# Fitting a minibinder to the surface of an IS110 family transposase

A surface that mixes nonpolar side chains, charged groups and exposed backbone poses a chemical problem: a binder must cover the greasy parts without stranding polar atoms away from water. The site considered here, on an IS110 family transposase from Methyloglobulus sp., is of this kind, and the binder is a 66-residue miniprotein. All structures, and all judgments of whether a change helps, harms or preserves binding, are computed rather than measured.

The target sequence, possibly a single domain of the protein: MIMANKQLKNTIPEAKPTLFAGIDVDAEELILVIRKNGKPFDPQKFANTPADRARLARKLTKLPGIIVCLEATGVYHFDLALALHDAGVLLMVINPKASHNFAKVLMKNSKTDAVDADTLAEYAARMDFVAWTRPSDEKLALRSFA

The starting design: QSPLDYMSPEQKEFNLRAWKALAYIEKFFKENGITDFKVQLKYGKEFFKKFGFDDEDVEALLILLA

This is the structural model for those sequences.
Amino acid sequence: MIMANKQLKNTIPEAKPTLFAGIDVDAEELILVIRKNGKPFDPQKFANTPADRARLARKLTKLPGIIVCLEATGVYHFDLALALHDAGVLLMVINPKASHNFAKVLMKNSKTDAVDADTLAEYAARMDFVAWTRPSDEKLALRSFA
Amino acid sequence: QSPLDYMSPEQKEFNLRAWKALAYIEKFFKENGITDFKVQLKYGKEFFKKFGFDDEDVEALLILLA
Repeated sequence: MIMANKQLKNTIPEAKPTLFAGIDVDAEELILVIRKNGKPFDPQKFANTPADRARLARKLTKLPGIIVCLEATGVYHFDLALALHDAGVLLMVINPKASHNFAKVLMKNSKTDAVDADTLAEYAARMDFVAWTRPSDEKLALRSFA
Repeated sequence: QSPLDYMSPEQKEFNLRAWKALAYIEKFFKENGITDFKVQLKYGKEFFKKFGFDDEDVEALLILLA
């Protein structure tokens, strides 16, 4: 007889792992670090191309409850942010000052792409979720005429 | 504001089914004394499939066992 019935029927179990990710973005590369239960997985590399942005977005949509954090680093993060948001990924985009100050709180002394991605994953894990606000299709169309 | 407020009905169903499958899988491992990770991966794949996930979804969901 299953004695855990009450835990399974009435609530989502609190013991489920919570997944968080950070992605370090530059012009050519995306570095993904996923954290589960406070532990980072090995970094994963993607190209900053339409095909790999779609592949990464598809991967992330299959990871239940994952919250993803990017840093707003000029224009290079923007296509990825659109791809993730439009795929339905729970996305935060933070400014570089917030990212830098958070890294100092974690006492990080190394600035590699993998460490930067992991810092963003920790930010997603520790800070309140604030959804990234996607530009309207009208604003995007106006940008293409500029 | 809760992340759940931003999920579509389809995402909510996917996530709930994944969490239910994981709970069943972890209970199965505990009841049967299954601690070897390679054995856990084998059973996990079989159980995620029984909960209606396709092969691509199953491969993605294995992170939940690690």

The binder meets the target with its N-terminal loop, its first and third helices and its last residue. Every change is made in the binder, on the best design so far, and is judged against that design.

## Trial 1: Leu64→Thr

Leu64, in the third helix, lies against target Leu19 and Pro64, and makes a backbone hydrogen bond with target Lys36. Leu64→Thr registers as a predicted regression from the starting design. Threonine keeps the hydrogen bond and the proline contact but loses target Leu19, probably because it is too short and polar to span this nonpolar patch.

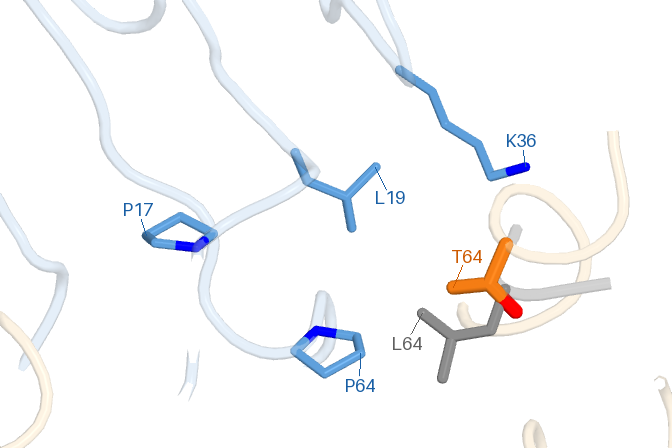
Binder Leu64→Thr near target Leu19, Lys36 and Pro64, with the old side chain in gray, the new one in orange and target residues in blue. Only one of the repeated predictions is pictured each time, with dashes for its possible hydrogen bonds; the discussion ignores those that don't recur across predictions.

## Trial 2: Trp19→Glu

Trp19, in the first helix, rests on target Pro64. According to the model, Trp19→Glu likely diminishes binding. The glutamate only grazes target Ala15, and the binder shifts. Aromatic rings pair well with proline, and a small charged group is presumably a poor substitute.

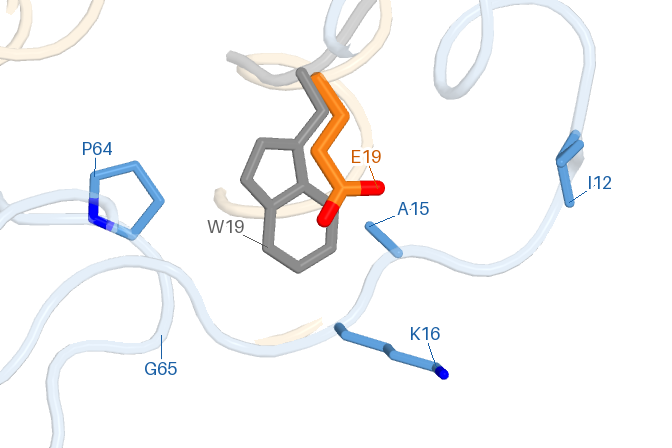
Binder Trp19→Glu near target Ala15 and Pro64.

## Trial 3: Pro3→Tyr/Trp19→Leu

Pro3, in the N-terminal loop, touches target Ile67 and Phe129, while Trp19 covers target Pro64. With Pro3→Tyr/Trp19→Leu, the modelled complex seems more loosely bound. Tyr3 adds contacts with target Pro17 and Leu90 and a hydrogen bond to the backbone of target Ala15, but Leu19 of the binder merely brushes target Ile12, and the binder moves. Losing the indole again is a plausible cause, though the two changes cannot be separated.

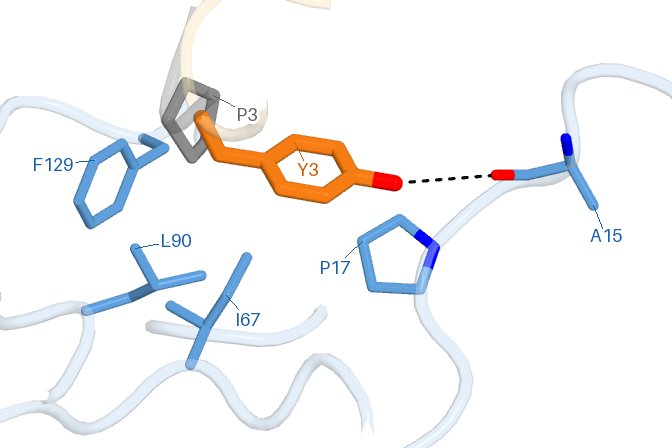
Binder Pro3→Tyr near target Ala15, Pro17, Ile67, Leu90 and Phe129.

## Trial 4: Leu22→Asn

Leu22, in the first helix, has no consistent contact with the target. The computed reading of Leu22→Asn is probably no real difference in affinity. Asparagine also stays clear of the target, which may explain the tolerance. The starting design remains the best so far.

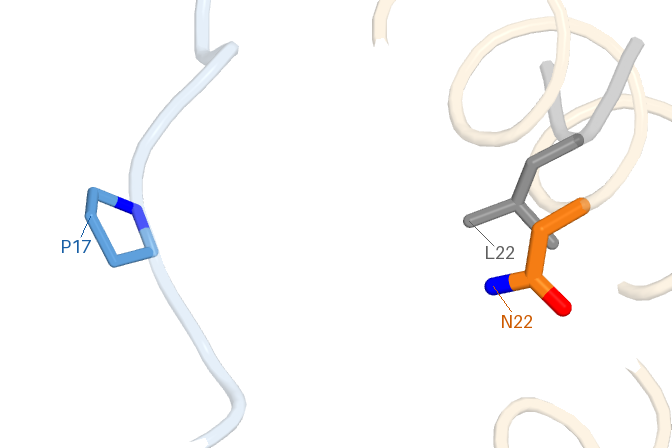
Binder Leu22→Asn near target Pro17.

## Trial 5: Lys27→Trp

Lys27, further along that helix, also lacks a lasting partner on the target. If the binder takes on Lys27→Trp, its engagement is expected to be impaired. The tryptophan reaches target Ala4, but this peripheral contact may not repay replacing a well-solvated charge with a large ring.

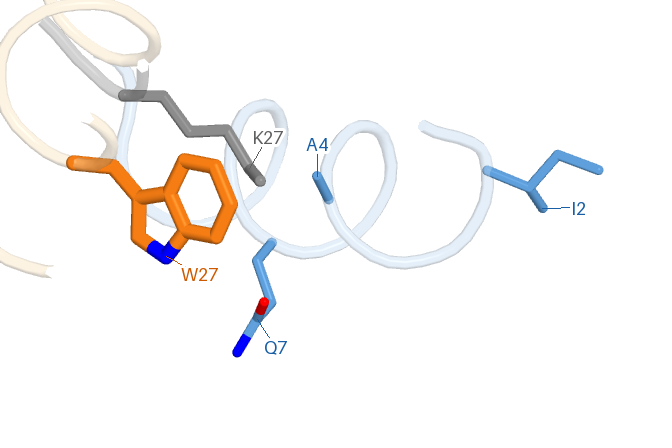
Binder Lys27→Trp near target Ile2, Ala4 and Gln7.

## Trial 6: Tyr6→Trp

Tyr6, in the N-terminal loop, sits against target Phe129 and Ala131. Tyr6→Trp marks a predicted step back from the best design so far. The larger ring touches the same residues, so the contacts do not explain the loss.

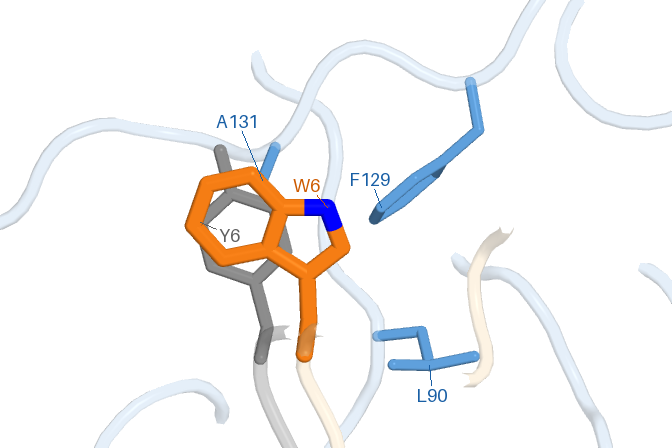
Binder Tyr6→Trp near target Phe129 and Ala131.

## Trial 7: Ala60→Pro

Ala60, in the third helix, touches target Lys62. The model suggests that Ala60→Pro likely has no effect on binding. Proline often disturbs helices, but here it keeps the contact, perhaps because it too is compact and nonpolar. The change is not retained.

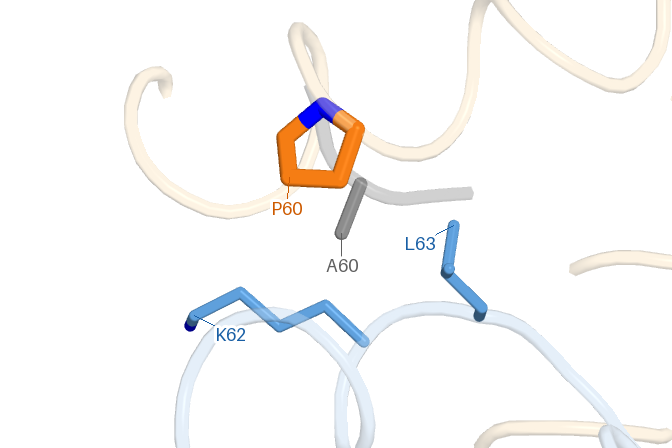
Binder Ala60→Pro near target Lys62 and Leu63.

## Trial 8: Ala66→Gln

The terminal Ala66 touches target Phe41 and forms a backbone hydrogen bond with target Lys36. With Ala66→Gln, the complex is predicted to be more tightly bound, and the change is carried forward. Glutamine stays on Phe41 although the hydrogen bond drops out, and binder Gln1 gains one to the backbone of target Ala131. The longer side chain may cover the aromatic ring better, but the contacts leave the cause uncertain.

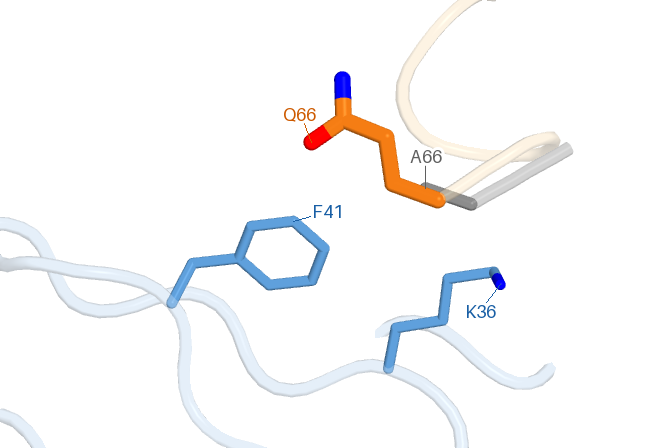
Binder Ala66→Gln near target Lys36 and Phe41.

## Trial 9: Glu56→Ile/Asp57→Tyr

In the third helix, Glu56 forms salt bridges with target Arg58 and Lys62, and Asp57 with Lys62. The modelled verdict on Glu56→Ile/Asp57→Tyr is a probable loss in affinity. Tyr57 leans on Lys62 and Ile56 scarcely reaches it, while the binder shifts and loses contact with target Ile34 and Phe41. Removing the counter-charges from this basic patch is the likely reason, though neither acid is tested alone.

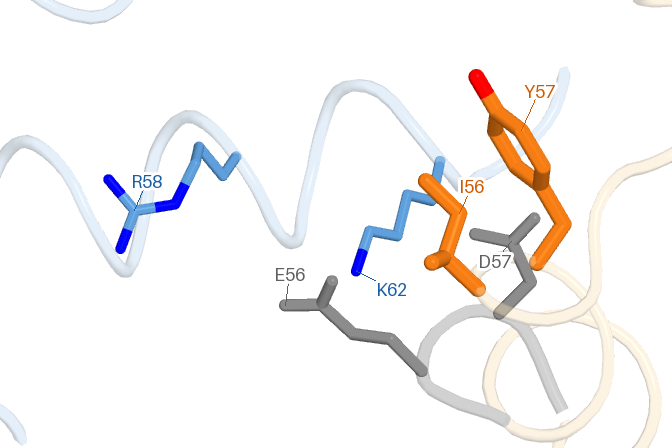
Binder Glu56→Ile/Asp57→Tyr near target Arg58 and Lys62.

## Trial 10: Leu64→Ile

Leu64 still spans target Leu19 and Pro64 and bonds through the backbone to target Lys36. Should the binder adopt Leu64→Ile, its predicted hold on the target weakens. Isoleucine keeps these contacts, yet the binder shifts and its Ile63 leaves target Ile34. Like threonine, isoleucine branches next to the backbone, which suggests that shape matters here as well as hydrophobicity.

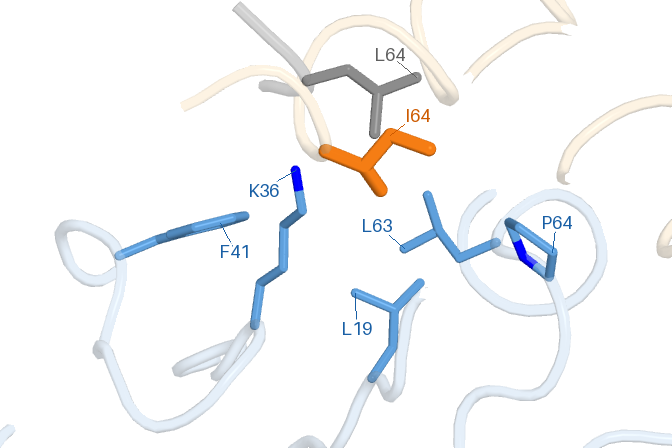
Binder Leu64→Ile near target Leu19, Lys36 and Pro64.

## Trial 11: Asn15→Ile

Asn15, in the first helix, lies against target Pro64. Asn15→Ile is computed to fall behind the best design so far. Isoleucine touches both target Pro64 and Gly65, while binder Trp19 leaves the proline and the Gln1 hydrogen bond disappears. A bulky, wholly nonpolar group may be ill suited to this exposed stretch of target backbone.

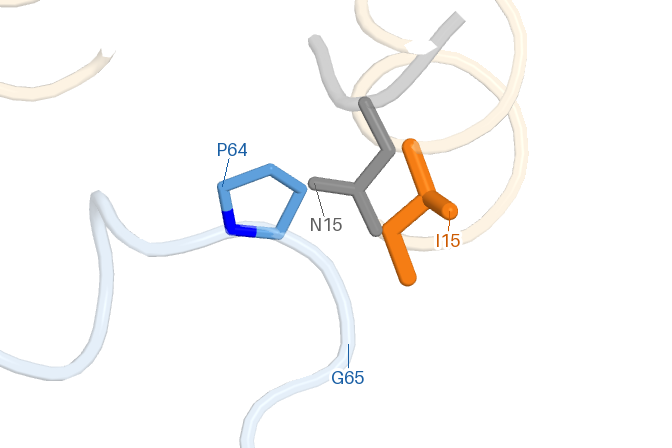
Binder Asn15→Ile near target Pro64 and Gly65.

## Trial 12: Ala18→Arg

Ala18, one helical turn on, also meets target Pro64. By the model's account, Ala18→Arg likely diminishes binding by a large margin. No reliable arrangement of the complex emerges, so new contacts cannot be described. Arginine is probably too large for the space, and would bring positive charge near target Lys62.

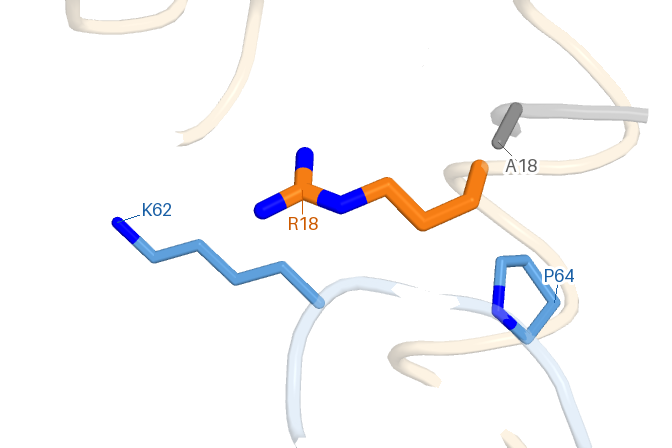
Binder Ala18→Arg near target Lys62 and Pro64.

## Trial 13: Leu16→His/Leu64→Met

Leu16, in the first helix, has no stable target contact in the best design so far, whereas Leu64 bridges target Leu19 and Pro64. With Leu16→His/Leu64→Met, the computed complex appears more loosely bound. His16 skims target Ile12, and Met64 keeps leucine's contacts, but the binder is displaced. Either change could be responsible, although the result fits a preference for leucine's shape at position 64.

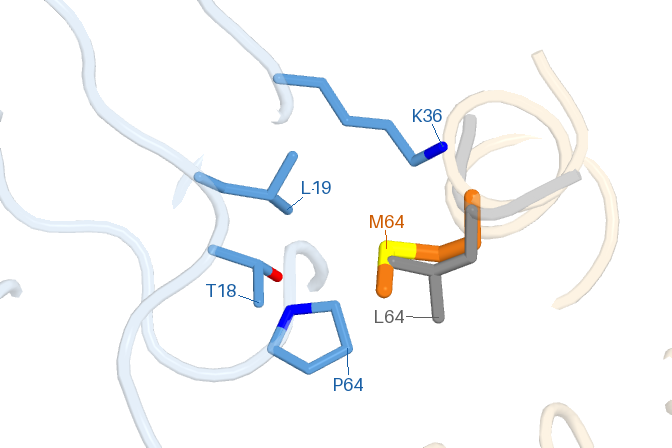
Binder Leu64→Met near target Leu19, Lys36 and Pro64.

## Trial 14: Asn15→Thr

Asn15 still rests on target Pro64. The prediction for Asn15→Thr is a probable gain in affinity, and it joins Gln66 in the best design so far. Threonine keeps the proline contact, while binder Pro3 reaches target Pro17 and binder Phe51 reaches target Leu8. The Trp19 contact and Gln1 hydrogen bond lost with isoleucine are lost here too, so they cannot explain the opposite outcomes. Threonine's smaller size and hydroxyl group more plausibly do.

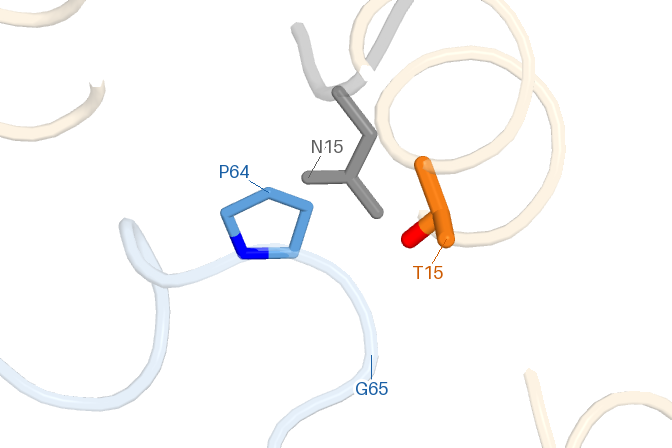
Binder Asn15→Thr near target Pro64 and Gly65.

## Trial 15: Lys27→Phe

Lys27 remains without a regular partner on the target. If the binder acquires Lys27→Phe, the model expects its engagement to suffer. Phe27 and binder Tyr24 now touch target Leu8, while binder Lys20 and Phe51 release it. As with tryptophan, a ring here reaches the target's N-terminal segment, apparently without gaining enough to justify losing the lysine.

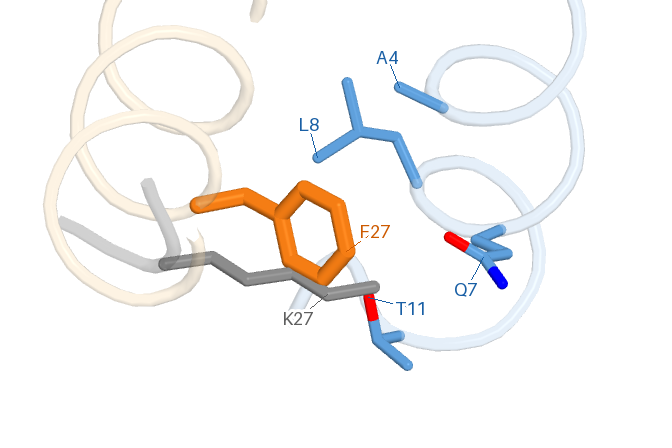
Binder Lys27→Phe near target Ala4, Gln7, Leu8 and Thr11.

## Trial 16: Ser8→Pro/Phe14→Tyr

Ser8, in the N-terminal loop, makes no persistent target contact, and Phe14, in the first helix, lies along target Lys62. Ser8→Pro/Phe14→Tyr is a predicted improvement on the best design so far, and both changes are kept. Pro8 touches target Gly88, and Tyr14 adds a hydrogen bond to the backbone of target Lys62. Binder Gln11 moves its hydrogen bond from the backbone of target Gly88 to that of Thr61, and binder Thr15 gains one to the backbone of target Gly65. A stiffer loop and better-satisfied backbone groups may both contribute, but the credit cannot be divided.

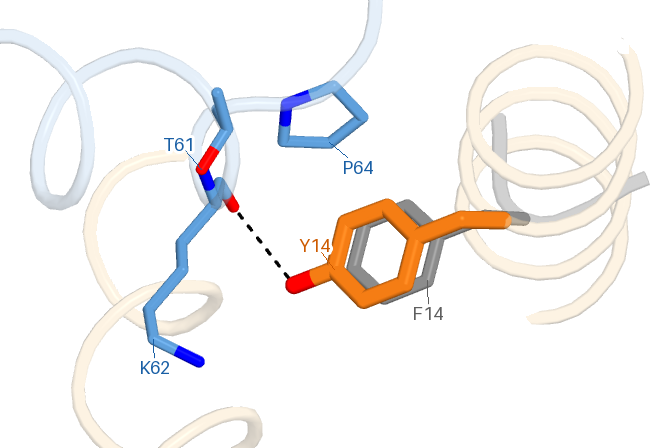
Binder Phe14→Tyr near target Thr61, Lys62 and Pro64.

## Trial 17: Leu61→Tyr

Leu61, in the third helix, presses on target Pro64. The model indicates that Leu61→Tyr likely weakens binding greatly. Tyrosine still touches the proline, but the binder shifts: its Thr15 leaves target Pro64, its Ala60 leaves target Lys62, and its Gln11 loses the hydrogen bond to target Thr61. The ring is probably too bulky for this crowded spot.

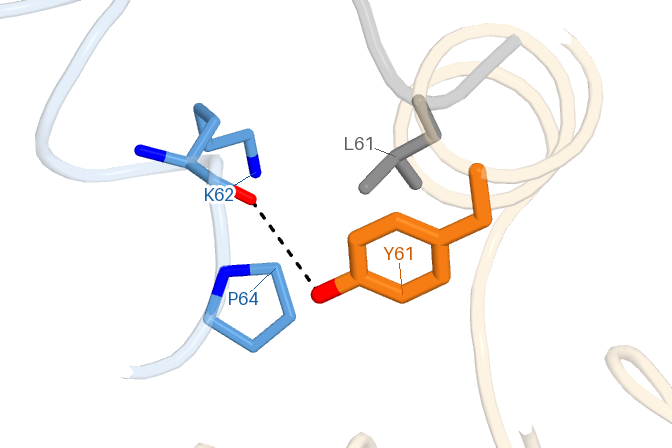
Binder Leu61→Tyr near target Lys62 and Pro64.

## The best design

The best design overall comes from trial 16 and carries Ser8→Pro/Phe14→Tyr/Asn15→Thr/Ala66→Gln. It is predicted to bind far better than the start, through a confidently modelled interface.

Its sequence: QSPLDYMPPEQKEYTLRAWKALAYIEKFFKENGITDFKVQLKYGKEFFKKFGFDDEDVEALLILLQ

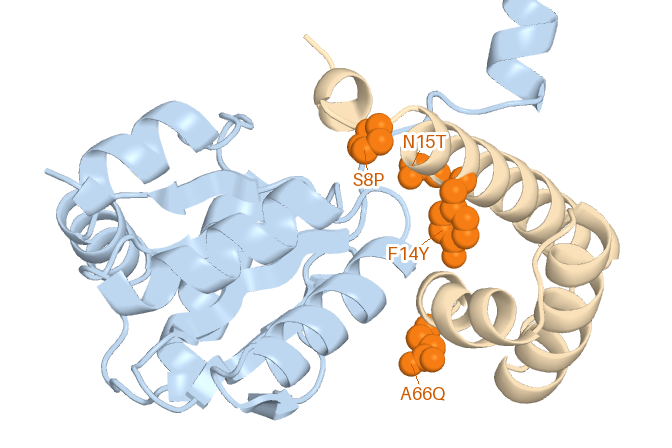
The whole final complex, with the target in pale blue, the binder in pale orange and side chains that differ from the start as orange spheres.

## What the target asks of a binder

The predictions favor a close-fitting collar around target Pro64, formed by binder positions 15, 18, 19, 61 and 64. They prefer a small polar threonine at 15, alanine at 18, a broad tryptophan ring at 19, and leucines at 61 and 64. Beside this collar, they favor keeping the acidic pair Glu56 and Asp57 opposite target Lys62, with a compact residue at 60.

The favored design also offers hydrogen-bond partners to the target's backbone: Gln11 to Thr61, Tyr14 to Lys62, Thr15 to Gly65, and the binder's own backbone at 64 and 66 to Lys36. At one edge, binder Ile63 and Gln66 cover target Phe41. At the other, binder Pro3, Tyr6, Met7 and Pro8 lie across target Ile67, Gly88, Leu90, Phe129 and Ala131.

The predictions weigh most heavily against larger side chains at 18 and 61. They also disfavor isoleucine at 15, replacing Trp19 or Leu64, removing both acids, enlarging Tyr6, and placing aromatic rings at 27, even where such changes add contacts.